# Minibinder mutations against ribosomal protein bS20

The target was bS20, an RNA-binding protein of the bacterial small ribosomal subunit.

Target sequence: MPNLRSAKKRVKTNEIKRLANNIVKSKMKTFVKKTYESISSGNKSEADLLIRDAFSSIDRAAKKNLIHKNYASRHKARLSKALATIQG

Starting binder, 85 residues: LEKELEELKKMAELEGKKLGKETAKEIKTIIDIAEKALKRKGKKDAIELAEIMMEDLMDEVEDDEDGEFKKSRIREFYEEFVRIL

Predicted complex (target, then binder):
Amino acid sequence: MPNLRSAKKRVKTNEIKRLANNIVKSKMKTFVKKTYESISSGNKSEADLLIRDAFSSIDRAAKKNLIHKNYASRHKARLSKALATIQG
Amino acid sequence: LEKELEELKKMAELEGKKLGKETAKEIKTIIDIAEKALKRKGKKDAIELAEIMMEDLMDEVEDDEDGEFKKSRIREFYEEFVRIL
Repeated sequence: MPNLRSAKKRVKTNEIKRLANNIVKSKMKTFVKKTYESISSGNKSEADLLIRDAFSSIDRAAKKNLIHKNYASRHKARLSKALATIQG
Repeated sequence: LEKELEELKKMAELEGKKLGKETAKEIKTIIDIAEKALKRKGKKDAIELAEIMMEDLMDEVEDDEDGEFKKSRIREFYEEFVRIL
């Protein structure tokens, strides 16, 4: 029955897409968290580098419609505001 | 002060069944990060960083099934953090 093979392939393909999307969101959250951590530690040079990676990952997630672009703008604005709290 | 902050983190963990383990873990993480800013910079910086991160978390949970409940609890944890300081 060719339909049984098609159903198994489709289930696996959907599972791979779900895993890939979860990786994109997980990377975004990891970069955002690391940026906030470097800010709290006062490591401005590390925070400046990490915020670039965080912005890129936020934009990627928004492009894939994993987050709304309004949330993307808010996340980036909040990261910039948090970075501005560093004086050292 | 450290005892009170540890109790707040413990309360966040205990709410894991209602908030979800991921959200509860993120609240605890935010408090940990803000506590580092408190030790390095002071109360004003810790409170501002905590507010920023809690608002970020509130936006992330907004679309969850119990999003309004989660947002309300996140705000309460932030307010208690401020009261402790």

The site was a mostly helical surface running from target K29 to G42 and from H68 to I86, with many basic side chains. The binder faced it with helices 2 and 3. All structures and changes in binding described here were computed, and none was measured. Each mutant was made from the running best, initially the starting binder, and compared with it.

1. E48K and E55G changed helix 3, where binder E48 had rested against target T85 and E55 had formed a salt bridge with target R78. Predicted affinity was about the same, and the running best stood. K48 still touched T85, and G55 hydrogen-bonded to R78 through its backbone. Binder D56 lost its salt bridge to R78, while E62 gained one to target R74, which may have compensated.

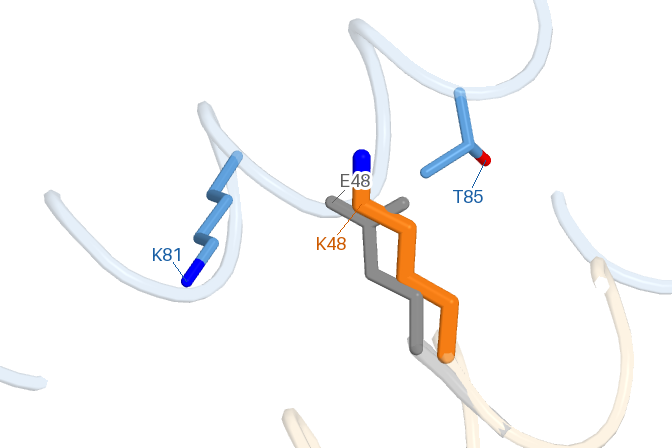
Binder E48K near target K81 and T85, with the old side chain in gray, the new one in orange and target residues in blue. These views use one predicted model apiece and draw its polar contacts as dashes; a bond that most other predictions lack is treated as absent in the text.

2. E55F and E60L replaced the binder glutamates that had paired with target R78 and leaned on target H75, respectively. The calculation disfavored the pair, which was dropped. F55 only grazed R78, while L60 lay against target K29 and H75. Removing acids from beside a basic surface probably cost something, although losing the E55 salt bridge had been tolerated in mutant 1.

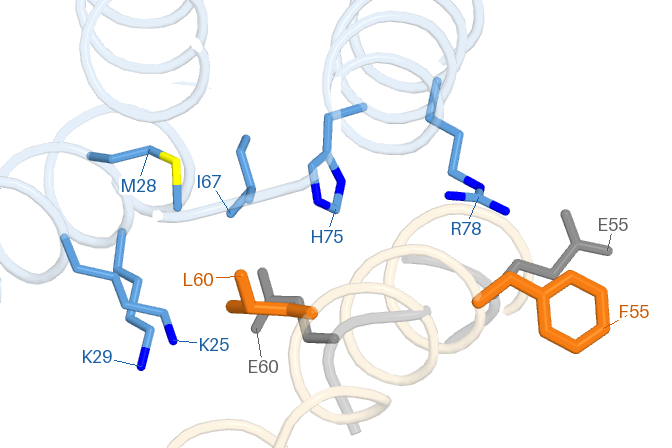
Binder E60L and E55F with target K29, H75, R78 and nearby residues.

3. D59S and E62R altered binder D59, which had salt-bridged to target R74 and R78, and E62, which had hydrogen-bonded to target Y71. This mutant underperformed in silico and was not kept. S59 touched Y71 and hydrogen-bonded to R78, but could form no salt bridge, and R62 found no stable partner. The shift toward positive charge likely suited the target's arginines poorly.

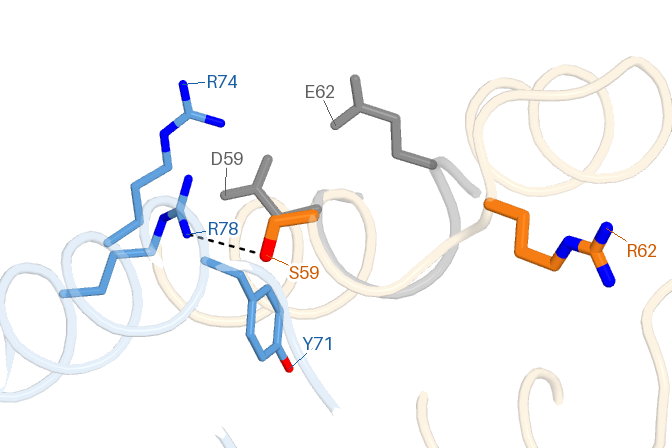
Binder D59S and E62R with target Y71, R74 and R78.

4. D56R came with the loop mutation D63S. Binder D56 had hydrogen-bonded to target Y36 and H75 and paired with R78, whereas D63 had only brushed target H68 and Y71. Predicted affinity was lower, so the running best stayed. R56 kept only its packing with H75, S63 made no lasting contact, and binder E22 and E26 lost their salt bridges to target K29. A long, positive side chain beside R78 was a plausible cause.

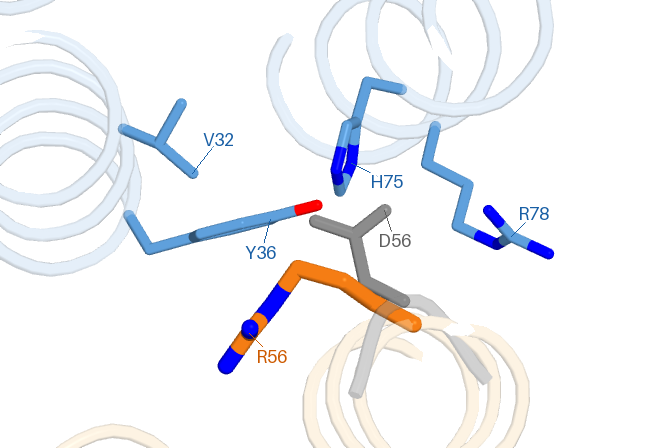
Binder D56R among target V32, Y36, H75 and R78.

5. D59E lengthened by one methylene the binder acid that had bridged target R74 and R78. The mutation was predicted to destabilize the complex and was discarded. E59 preserved both salt bridges and also touched target Y71, but the distant links from binder E22 and E26 to target K29 disappeared. The extra length may have shifted the binder, suggesting that reach mattered here as well as charge.

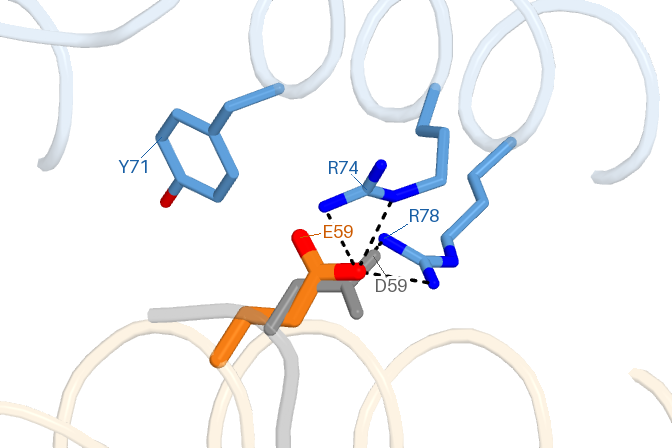
Binder D59E beside target Y71, R74 and R78.

6. K36N and R40N changed helix 2. Binder K36 had scarcely reached target S40, and binder R40 had lain against target S41, hydrogen-bonding to its backbone. The calculation favored this mutant, which became the running best. N36 hydrogen-bonded to both serines, while N40 bonded to the S40 backbone and rested on S41. Binder K41 and L49 gained packing with target I86 and I39, respectively. Short amides probably fitted these small polar residues well, and the pair also removed positive charge facing a basic target.

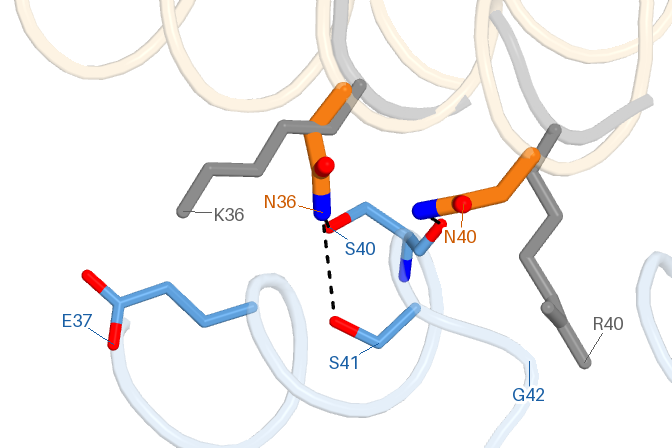
Binder R40N and K36N with target E37, S40, S41 and G42.

7. K41H and I52L were tried together. Binder K41 had touched target I86, and I52 had nestled among target Y36, R78, K81 and A82. Predicted affinity was higher, and both mutations were carried forward. H41 hydrogen-bonded to the backbone of target I39, S40 and Q87 while lying against S40 and I86. L52 touched only R78 and A82, and binder D45 and L49 now reached I86. A ring able both to pack and to hydrogen-bond plausibly suited these helix ends, though neither mutation was tested alone.

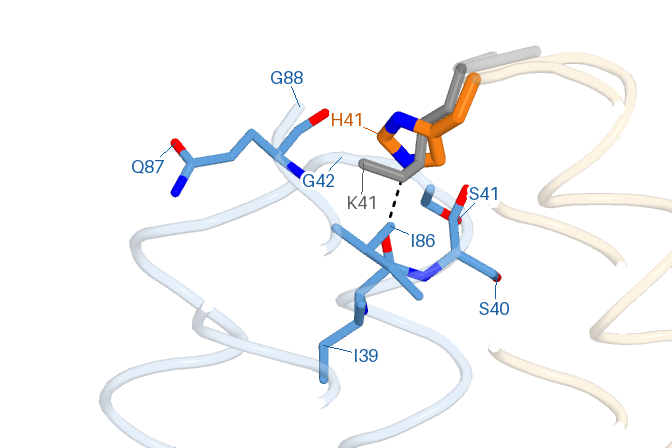
Binder K41H with target I39 through G42 and I86 through G88.

8. D59N and D63P removed binder D59, which had touched target Y71 and paired with R74 and R78, and D63, which by then hydrogen-bonded to Y71. Predicted affinity was far lower, and neither was retained. N59 made only marginal contact with Y71 and R78, P63 had no steady partner, and binder E62 lost its bond to Y71. Asparagine resembles aspartate in size, so the missing charge was a likely factor, although proline may also have distorted the loop.

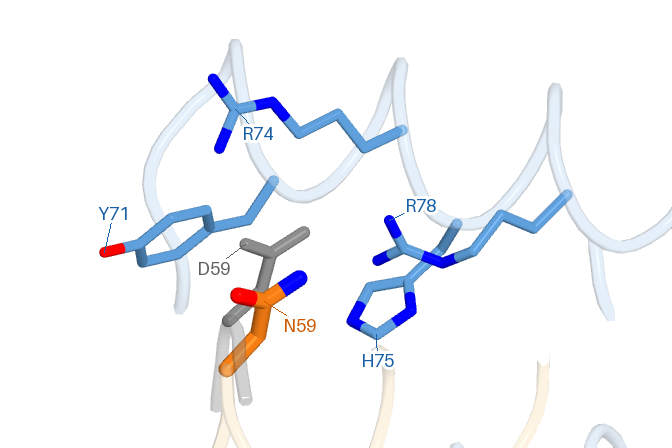
Binder D59N facing target Y71, R74, H75 and R78.

9. I33L and L49V reshaped the hydrophobic contacts. Binder I33 had sat against target Y36 and E37, and L49 against target Y36, S40 and I86. The pair was strongly disfavored by the calculation and was abandoned. L33 kept E37 and made a backbone hydrogen bond to S40, but left Y36, while V49 hardly reached even S40. Binder N36 also lost its bonds to the target serines. Valine was probably too short to fill the space between the target helices.

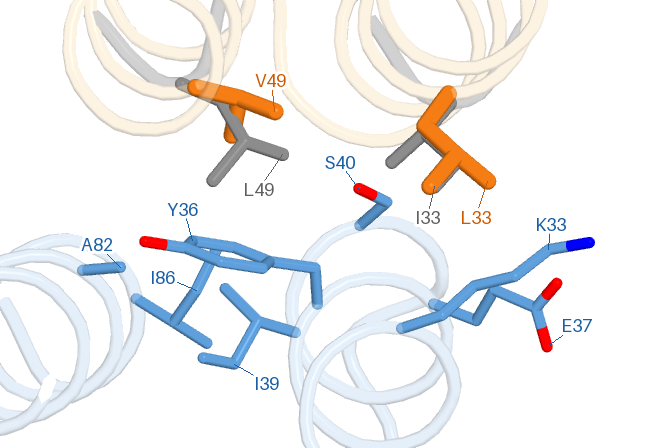
Binder I33L and L49V with target Y36, E37, S40, I86 and their neighbors.

10. D56T replaced the binder aspartate that had hydrogen-bonded to target Y36 and H75 and salt-bridged to R78. It outperformed the running best in silico and took its place. T56 lay against H75 and hydrogen-bonded to R78. Binder E55 lost its salt bridge to R78, and I33 no longer touched target Y36, so the contacts did not explain the gain. Possibly a small, neutral side chain was easier to bury here than a carboxylate.

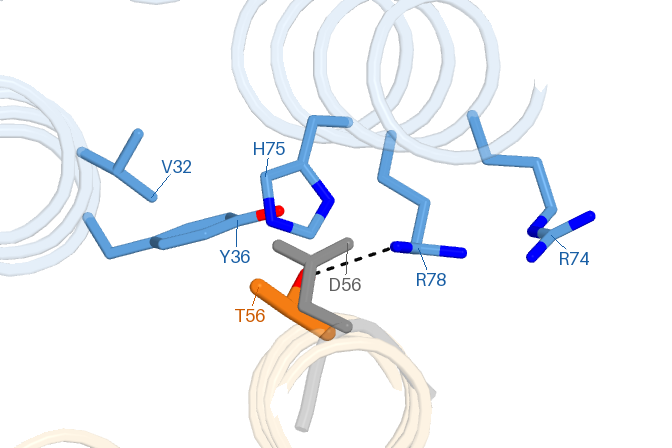
Binder D56T surrounded by target V32, Y36, R74, H75 and R78.

11. E48L and L49W changed adjacent binder residues. E48 had hydrogen-bonded to target T85, and L49 had fitted against target Y36, S40 and I86. The mutant was predicted to destabilize the complex greatly and was set aside. L48 touched target K81. W49 spread across target I39, S40, A82, T85 and I86, hydrogen-bonding to T85 but leaving Y36. Binder A37, N40 and H41 each lost packing, suggesting that the bulky indole pushed helix 2 away.

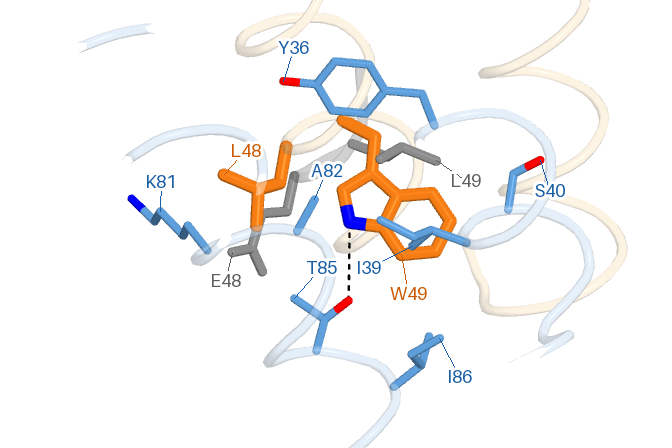
Binder L49W and E48L with target Y36, I39, S40, K81, A82, T85 and I86.

12. M53W enlarged the binder methionine that had rested on target Y36. The calculation strongly disfavored it, and methionine stayed. W53 reached target V32 and K33 as well as Y36, but binder N36 lost its hydrogen bonds to target S40 and S41, and H41 lost its bond to the S40 backbone. The rigid ring seemed to gain local contact at the expense of the fit around the serines.

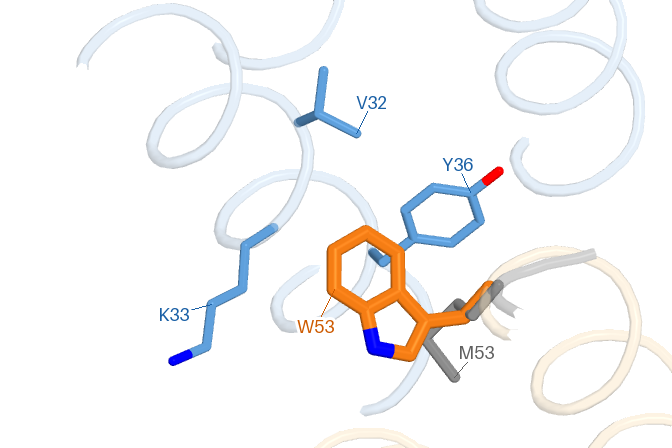
Binder M53W against target V32, K33 and Y36.

13. D63S was tested alone, at a point when binder D63 hydrogen-bonded to target H68. Predicted affinity was essentially unchanged, and the mutation was not adopted. S63 had no stable target contact, so this loop bond apparently contributed little. That also pointed to D56R as the likelier problem in mutant 4, albeit in a different background.

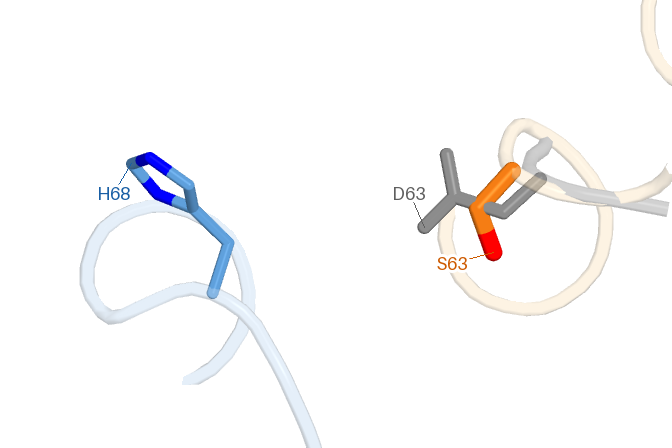
Binder D63S near target H68.

14. D45A and E60D shortened binder D45, which had touched target I86, and E60, which now lay against target K29. The combination was expected to hurt binding and was not kept. A45 merely grazed target T85, while D60 turned to target Y71 and hydrogen-bonded to it. Binder L49 traded target Y36 and I86 for I39. That lost packing may have outweighed the new polar contacts, including a salt bridge from binder E48 to target K81.

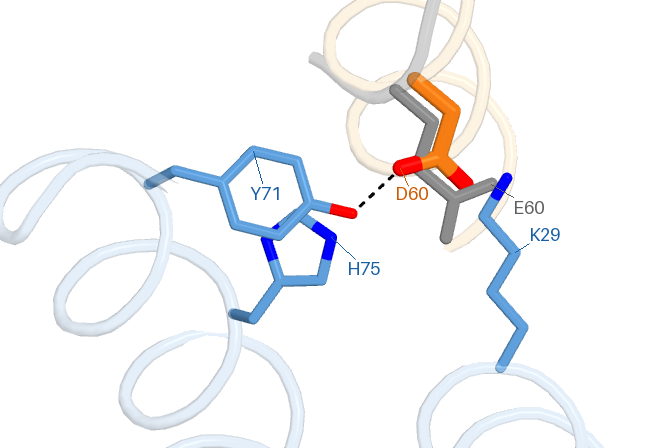
Binder E60D with target K29, Y71 and H75.

15. L1S and E62Q changed the binder's N-terminal residue, which had no steady target contact, and E62, which by then only skimmed target R74. The pair was predicted to stabilize the complex and entered the running best. Q62 hydrogen-bonded to target Y71, while S1 remained out of contact. The amide's bond to the tyrosine was the visible explanation, but an indirect contribution from L1S could not be excluded.

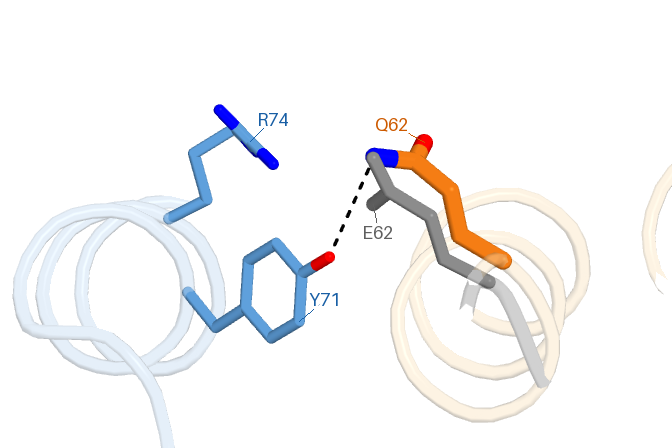
Binder E62Q beside target Y71 and R74.

16. T56V and D59S acted on the same patch. Binder T56 had touched target H75 and hydrogen-bonded to R78, and D59 had touched target Y71 and paired with R74 and R78. The mutant underperformed by a wide margin in silico and was dropped. Its placement on the target was too uncertain for contacts to be assigned. Losing the hydroxyl and the carboxylate together may have left R78 short of polar partners.

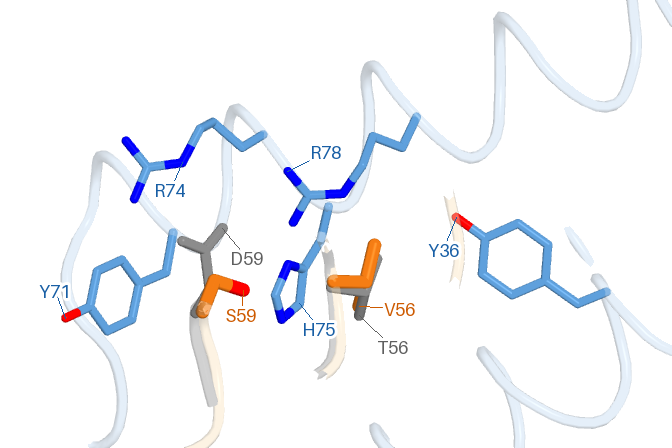
Binder D59S and T56V laid onto the earlier design's pose, with target Y36, Y71, R74, H75 and R78.

17. M53F and E55D replaced the binder residues lying against target Y36 and R78, respectively. Predicted affinity was lower, leaving the running best unchanged. F53 touched target K33 and Y36, and D55 stayed on R78. Binder N36 lost its hydrogen bonds to target S40 and S41, and D45 left target I86. The resemblance to M53W suggested that an aromatic ring at 53 disturbed the fit, though E55D may have contributed.

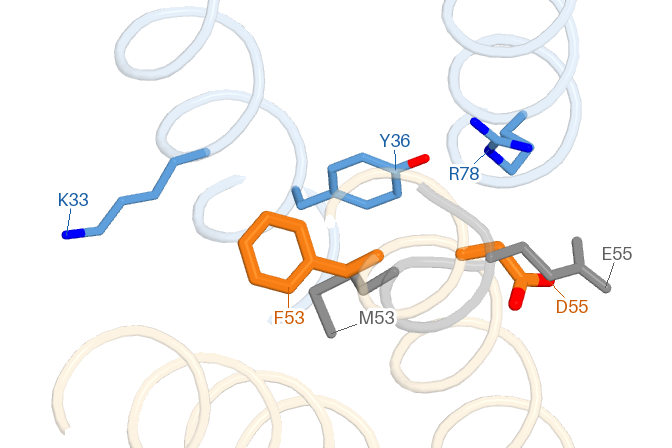
Binder M53F and E55D with target K33, Y36 and R78.

18. T56E and G67A changed binder T56, the neighbor of target H75 and R78, and G67 in helix 4, which had no lasting target contact. These mutations were disfavored by the calculation and were not carried forward. E56 hydrogen-bonded to target Y36 and H75 and salt-bridged to R78, much as the original aspartate had, while A67 stayed off the interface. The added bonds perhaps failed to repay the cost of burying a charge, though G67A could have affected the binder's own fold.

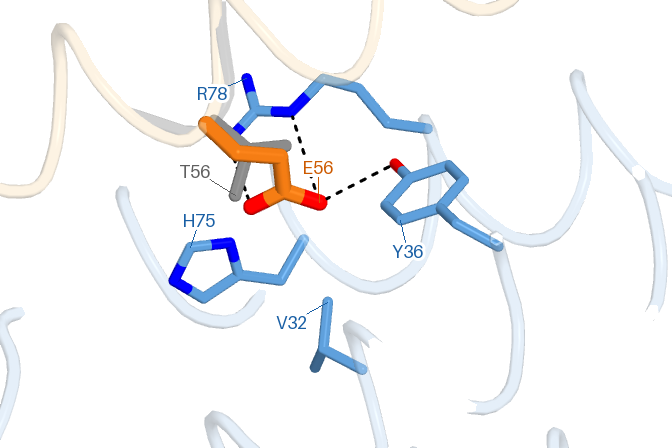
Binder T56E among target V32, Y36, H75 and R78.

The overall best was mutant 15, carrying L1S, K36N, R40N, K41H, I52L, D56T and E62Q. Its predicted affinity was far higher than that of the starting binder, and its interface was modelled with confidence.

Final sequence: SEKELEELKKMAELEGKKLGKETAKEIKTIIDIAENALKNHGKKDAIELAELMMETLMDEVQDDEDGEFKKSRIREFYEEFVRIL

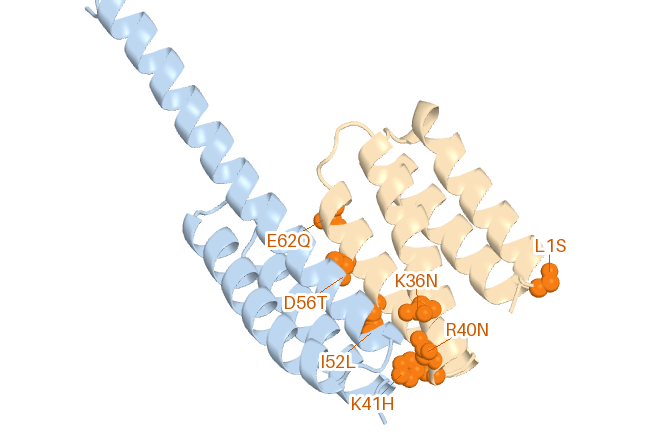
The whole final complex, with the target in pale blue, the binder in pale orange and side chains that differ from the start as orange spheres.

Against bS20, the predictions favored compact polar side chains around target I39, S40 and S41, supplied by binder N36, N40 and H41. In the middle they favored medium-sized hydrophobic residues: binder L49 against target Y36 and I86, L52 against A82 and R78, and M53 against Y36. At the basic patch they favored aspartate at binder 59 for target R74 and R78, with threonine at 56 beside target H75. Glutamine at binder 62 appeared to suit target Y71, while the loop aspartate at 63 seemed dispensable.

The predictions argued against aromatic rings at binder 49 or 53, a shorter side chain at 49, a charged residue at 56, and neutralizing or lengthening D59, although several of these lessons rested on paired mutations. Extra contacts at one position were often not enough when packing or hydrogen bonds were lost elsewhere.